Student: The target is a paired amphipathic helix protein from Cordyceps militaris, with this sequence: MEKQLAEETPGPGFDPAALNGPLSFVLDVQKRLESQPETYQSFLASFQEYQKALASPDASKDKHLAALRTKVVSLLQDHPDLSKEFEQYFAPNK

The starting design is this minibinder: MSKADYLLILFQQLSFMDNVVNNKEGSPEDREKAIKILKDIIKKAKKYRDDPEAYKSLKKLFKLLFDILKHIKDERFQKELKEIEKEVED

Backbone model:
Amino acid sequence: MEKQLAEETPGPGFDPAALNGPLSFVLDVQKRLESQPETYQSFLASFQEYQKALASPDASKDKHLAALRTKVVSLLQDHPDLSKEFEQYFAPNK
Amino acid sequence: MSKADYLLILFQQLSFMDNVVNNKEGSPEDREKAIKILKDIIKKAKKYRDDPEAYKSLKKLFKLLFDILKHIKDERFQKELKEIEKEVED
């Protein structure tokens, strides 16, 4: 049961130095959407919806991840450099 | 862990903290969980103090989540939050 959305640091193989890139990305999104707070809240909500969808025992991770990616790219449509950077996190060779 | 995994975990933590603030300042259970998350980050930062990049990233993560929780108006919670901040300075 996954009602503890952020209870601990991630599991085995976690390398905190690897957070530097993602943290920089998040801070960039936060800054760019500073004048669009409703868009930023929708951006955060999309990740929460993803986590809730994965709480189901029969959840399809690939389907819900694809839905998340589509939503985020749409929310960042006025910031194509940010949407491109977001998609690079999910590229097969990275 | 993939780069995508790190990003998703970060946003999970951000979304949780933002919800705690925006949903009636969270339940006592949610506030306790938020404090636990901050303490876990401090514990991991102390483990990695000899690794400059890991230490730097954990301190950034702590500050990002801590700044969100500063918006909770409950005085008892803010006292506990301030005590946690002192632990980071050690």

Where do they meet?

Tutor: The binder's first helix lies along a hydrophobic surface that includes target P22, F25, V26, F43, L44, F47 and F90. Its second and third helices reach the target stretch from F14 to L23. Every structure and change in binding here is computed, and none is confirmed by measurement.

Student: The first trial is I37H+L64E. I37, in binder helix 2, has no steady target contact, and L64, in helix 3, grazes target L23, V26, L27 and Q30. How does the variant compare with the start?

Tutor: It is predicted to fall far short. E64 rests on target L27, and binder S57 loses its hydrogen bond to target P16. Replacing hydrophobic residues with polar ones may disturb the binder's own packing.

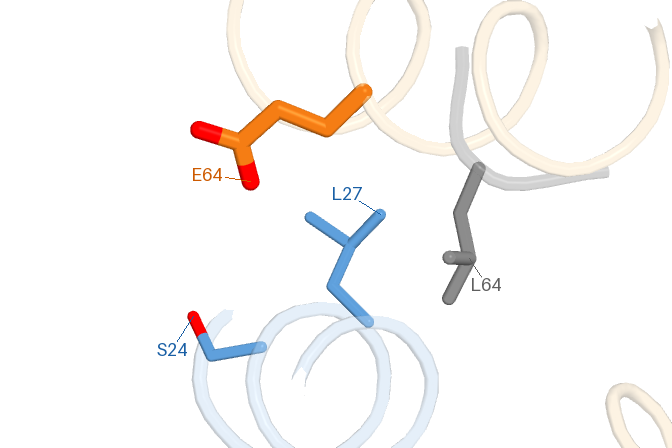
L64E near target S24 and L27, with the old binder laid onto the new pose; the old side chain is gray, the new one orange and target residues blue. Dashes in these pictures mark polar contacts in a single prediction; some don't hold up in repeat predictions, and the text doesn't count them.

Student: In helix 1, A4 touches target F90, and L7 nestles among target P22, F25, F86 and Y89. Does A4G+L7R strengthen, weaken or preserve binding?

Tutor: It weakens it greatly, by this estimate. The pose shifts and G4 loses contact. R7 touches target F90 and hydrogen-bonds to the Y89 backbone, but leaves the rest of the pocket, which probably suits a charge poorly.

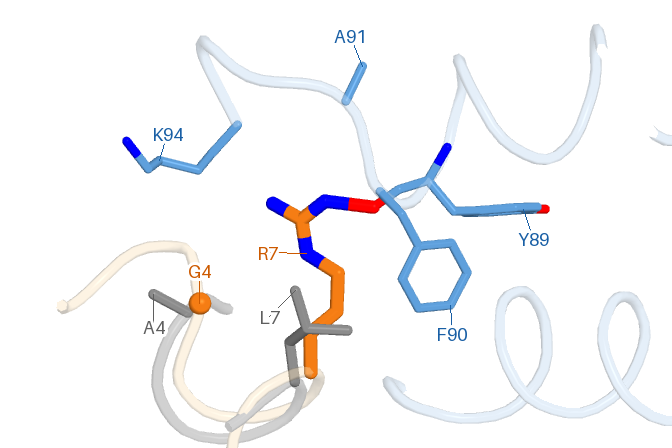
A4G+L7R near target Y89, F90, A91 and K94, with the old binder laid onto the new pose.

Student: Binder Q13, K33 and K36 only brush target E8, L5 and E7, respectively. Weaker or stronger with Q13A+K33R+K36P?

Tutor: Much weaker, in the prediction. A13 skims target L5, while R33 and P36 make no lasting contact. Such small contact changes explain little, but proline lacks a backbone NH and may disrupt helix 2.

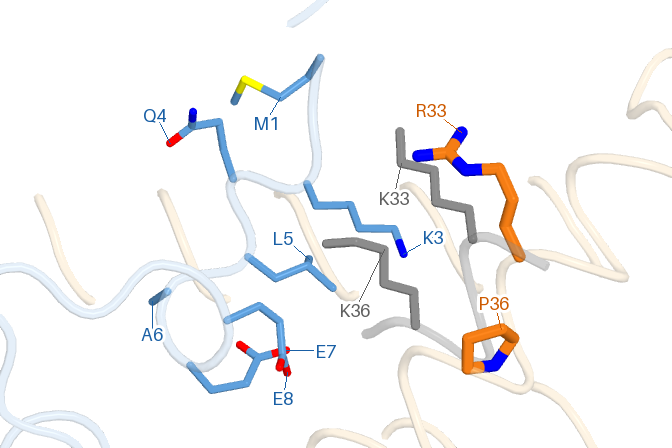
K33R and K36P beside the target stretch from K3 to E8.

Student: I9, in helix 1, has no steady partner, and K60, in helix 3, lies against target L23. How does I9F+K60R compare with the start?

Tutor: It is predicted to outperform it and becomes the current lead. F9 reaches target P10, F14 and L19. R60 keeps the L23 contact and hydrogen-bonds to target N20 and S24, as its branched, donor-rich tip allows. Either edit could be responsible.

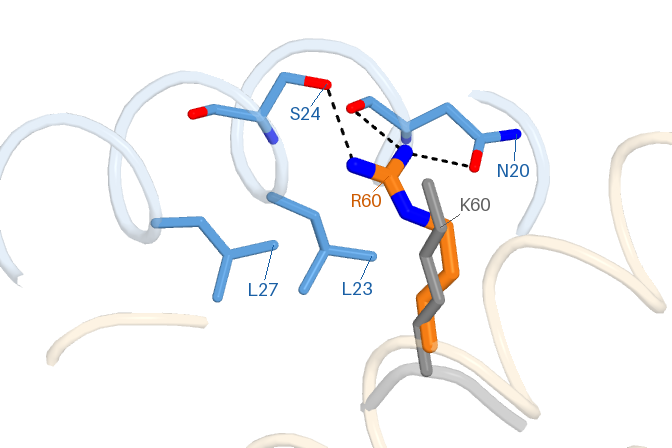
K60R with target N20, L23, S24 and L27.

Student: Binder K43 makes no regular target contact, while S57 hydrogen-bonds to the backbone of target P16. What does K43R+S57G do to binding?

Tutor: It preserves it, by this estimate, so the current lead stays. R43 also finds no partner. The G57 backbone bonds to target N20, perhaps making up for the lost serine bond.

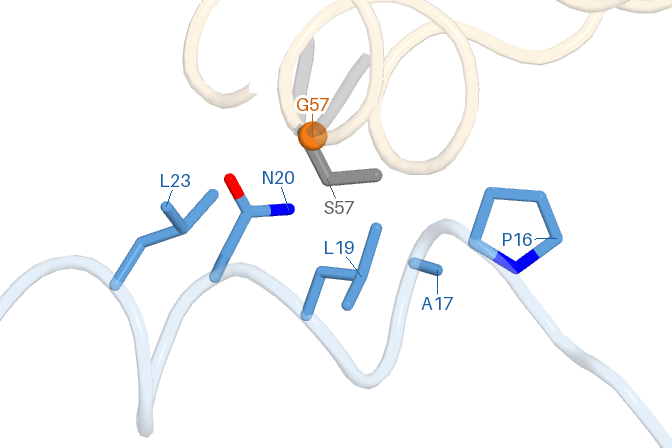
S57G with target P16, A17, L19, N20 and L23.

Student: In helix 2, D40 has no stable target contact, and in helix 3, A54 touches target P16. Weaker or stronger with D40W+A54S?

Tutor: Neither, as modelled, and neither edit is kept. W40 lies on target L5 and T9, while S54 keeps P16 and bonds to the A17 backbone. These added contacts may be too peripheral to matter.

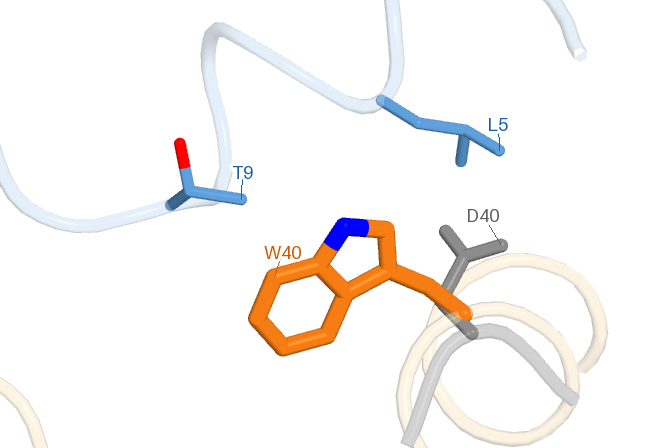
D40W with target L5 and T9.

Student: S57G+V88A changes the serine bonded to target P16 again, along with a helix 4 valine that has no steady target contact. How does it compare with the current lead?

Tutor: It is predicted to match it closely, so the lead stands. G57 again bonds to target N20, and A88 gains no partner. Both S57G trials suggest that this hydroxyl is dispensable.

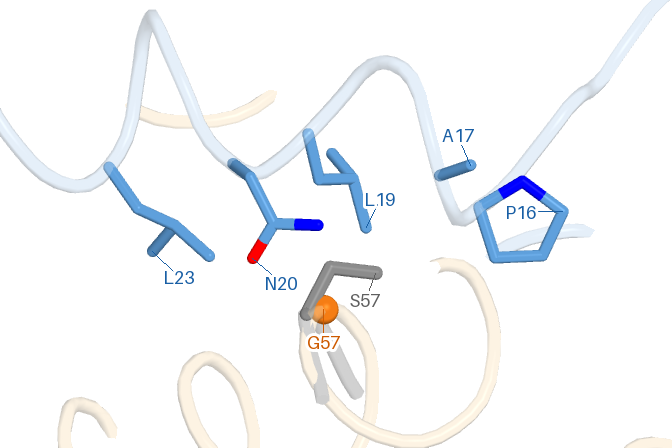
S57G beside target P16, A17, L19, N20 and L23.

Student: In helix 1, Q13 grazes target E8, and S15 hydrogen-bonds to the backbone of target L44. What is your estimate for Q13R+S15V?

Tutor: Computed binding strengthens, and this becomes the current lead. R13 lies against target L5 and bonds to its backbone. V15 trades the hydrogen bond for packing against target L44 and Q48. Arginine's reach and valine's nonpolar surface may both help.

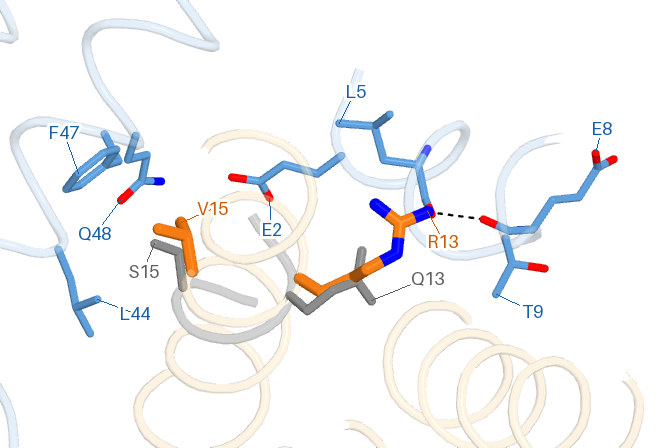
Q13R+S15V with target E2, L5, E8, T9, L44, F47 and Q48.

Student: Binder L14 rests on target V26, and E29 has no lasting target contact. Weaker or stronger with L14I+E29S?

Tutor: Neither, by prediction, so the current lead remains. I14 keeps target V26 and adds L44, while S29 gains nothing. A hydrophobic side chain of the same size seems to serve equally well.

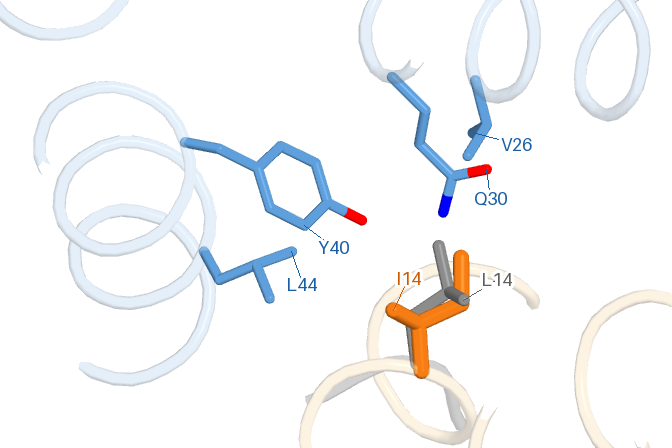
L14I with target V26, Q30, Y40 and L44.

Student: Binder L7 sits among target P22, F25, F86, Y89 and F90, K44 touches target F14, and A54 touches target P16. How does L7V+K44E+A54M compare?

Tutor: It is expected to fall well short of the current lead. V7 no longer reaches target F25 or F86, E44 loses F14, and M54 stays on P16. Valine may be too short for the pocket, though the other edits could share the cost.

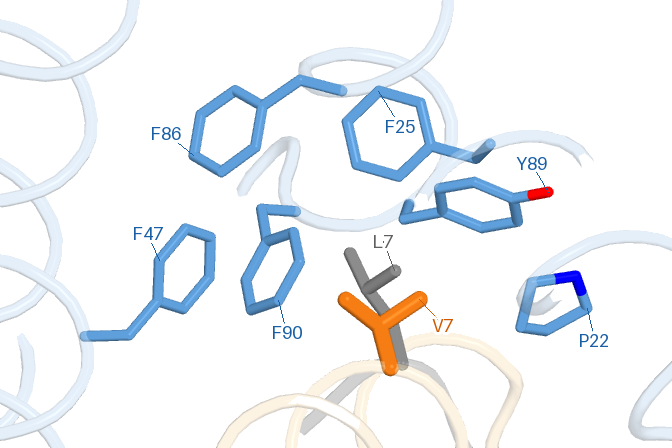
L7V with target P22, F25, F47, F86, Y89 and F90.

Student: In helix 1, F11 contacts target F25, V26, F43, L44 and F47, D18 touches target L44, and N19 brushes target Q48. What happens to binding with F11V+D18Y+N19I?

Tutor: It weakens sharply, by this estimate. No reliable pose emerges, so the new contacts are unknown. Valine could leave a hollow in the middle of the interface, but the edits cannot be separated.

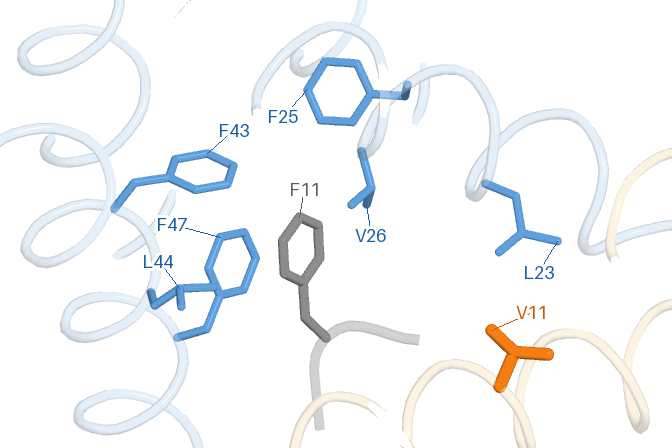
F11V laid onto the earlier design's pose, with target L23, F25, V26, F43, L44 and F47.

Student: Binder K3 lies against target Y89, and F9 against target T9, P10, F14 and L19. Weaker or stronger with K3N+F9L?

Tutor: Neither, in the prediction, and the current lead holds. N3 keeps target Y89, while L9 only skims F14. Losing the ring seems to cost little, which hints that R60 mattered more in I9F+K60R.

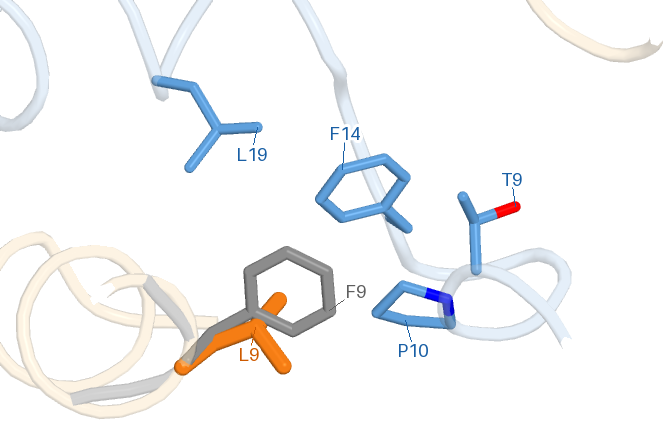
F9L with target T9, P10, F14 and L19.

Student: Binder L10 covers target P22, L23 and V26, and L64 lightly touches the patch around target L27. How does L10A+L64G compare with the current lead?

Tutor: It is predicted to fall far below it. A10 only grazes target L19, L23 and V26, and G64 loses contact. Both edits remove hydrophobic bulk, and glycine may also loosen helix 3.

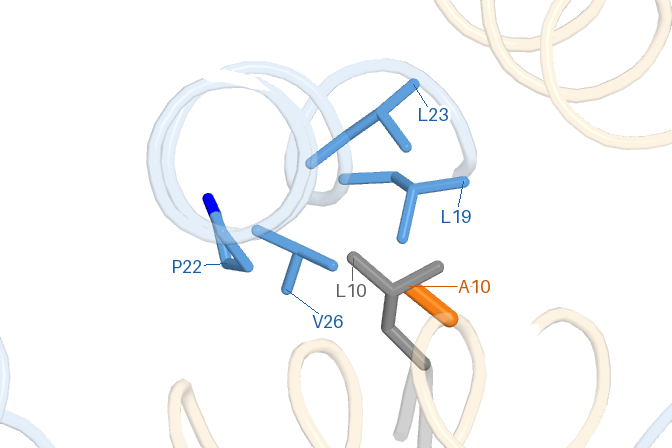
L10A with target L19, P22, L23 and V26.

Student: L10I+F11M+A54G changes that leucine on target P22, L23 and V26, the phenylalanine amid target F25, V26, F43, L44 and F47, and the alanine on target P16. Does it strengthen, weaken or preserve binding?

Tutor: It strengthens it, by this estimate, giving a new current lead. I10 meets target L19, P22 and L23, M11 meets V26, F43 and F47, and G54 just brushes P16 and A17. Binder L7 also gains target F47. Flexible methionine may let the helix settle better while still filling the site, though no edit is tested alone.

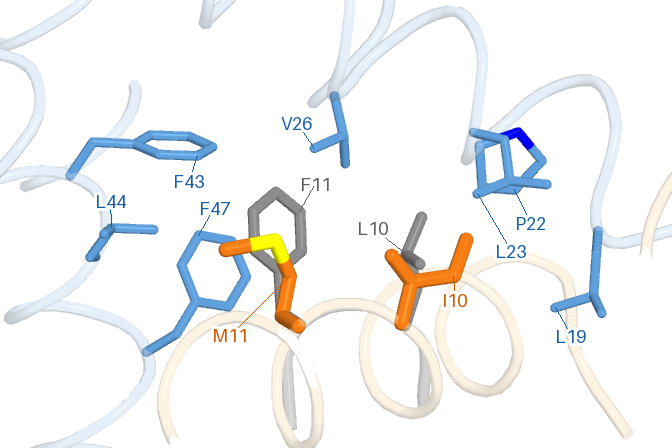
L10I and F11M with target L19, P22, L23, V26, F43, L44 and F47.

Student: Binder L7 now sits among target P22, F25, F47, F86 and F90, and L58, in helix 3, touches target P16. Weaker or stronger with L7E+L58I?

Tutor: Far weaker, by prediction, with no trustworthy pose to show contacts. Burying a carboxylate among aromatic rings is probably costly, although L58I may contribute.

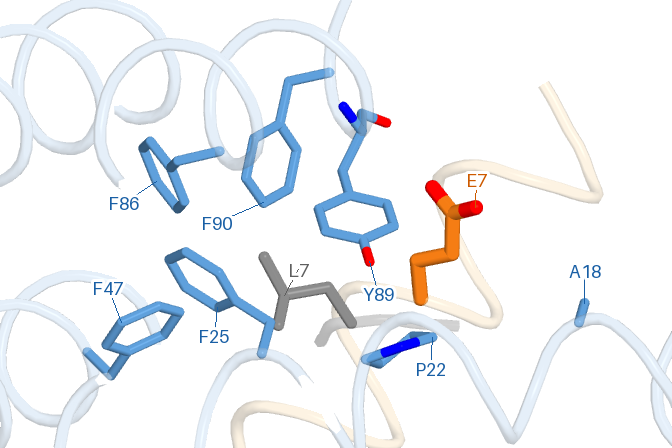
L7E with target A18, P22, F25, F47, F86, Y89 and F90.

Student: Binder V15 touches target L44 and Q48, I37 touches target L5, and Y48 lies on target F14 and P16. How does V15M+I37V+Y48R compare?

Tutor: It is predicted to fall short of the current lead. M15 adds target F47 and Q51, and V37 adds A6, but R48 keeps only P16. Losing the aromatic contact with F14 may outweigh those additions.

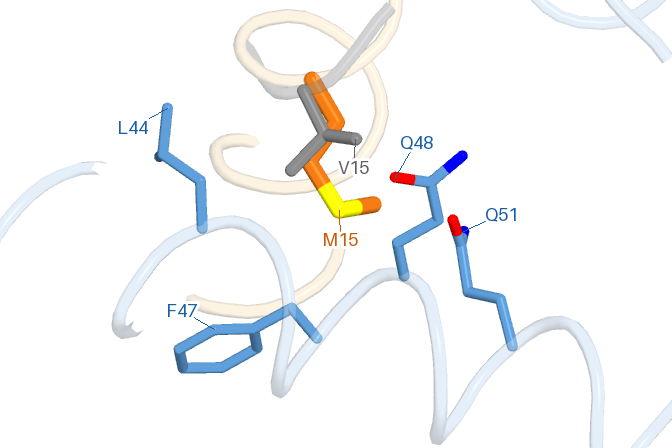
V15M with target L44, F47, Q48 and Q51.

Student: Which design comes out best overall?

Tutor: The one carrying I9F+K60R, Q13R+S15V and L10I+F11M+A54G. Its modelled interface is confident, and it is predicted to bind far better than the start. Its sequence is: MSKADYLLFIMQRLVFMDNVVNNKEGSPEDREKAIKILKDIIKKAKKYRDDPEGYKSLKRLFKLLFDILKHIKDERFQKELKEIEKEVED

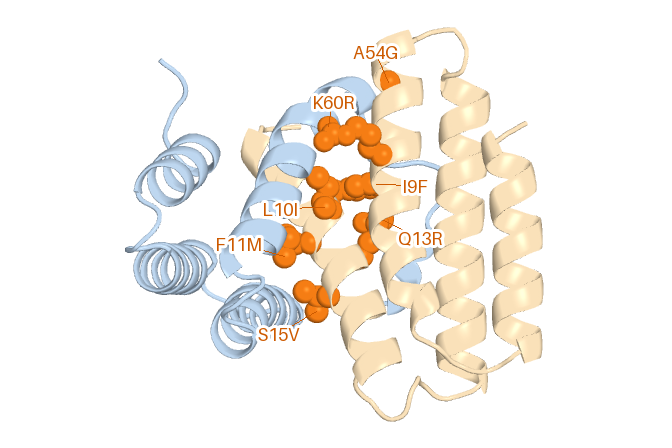
The final complex, with the target pale blue, the binder pale orange and side chains that differ from the start as orange spheres.

Student: What does this target want from a binder?

Tutor: The predictions favor a helix with a well-fitted hydrophobic face. That means leucine at binder position 7, in the pocket of target F25, F86 and F90; isoleucine or leucine at 10, over target P22 and L23; and methionine or phenylalanine at 11, against target V26, F43 and F47. Beside these, they favor leucine or isoleucine at 14 and valine at 15, near target L44.

Around the rim, they favor arginine at binder position 60 for target N20 and S24, and arginine at 13 for the target L5 backbone. Binder Y6 and Y48 stay against target F14, while positions 9 and 57 seem tolerant.

They disfavor charge at binder position 7, short side chains at 7, 10 or 11, proline within helix 2, and glutamate or glycine in place of L64. Since the edits come in groups, each of these preferences is an inference.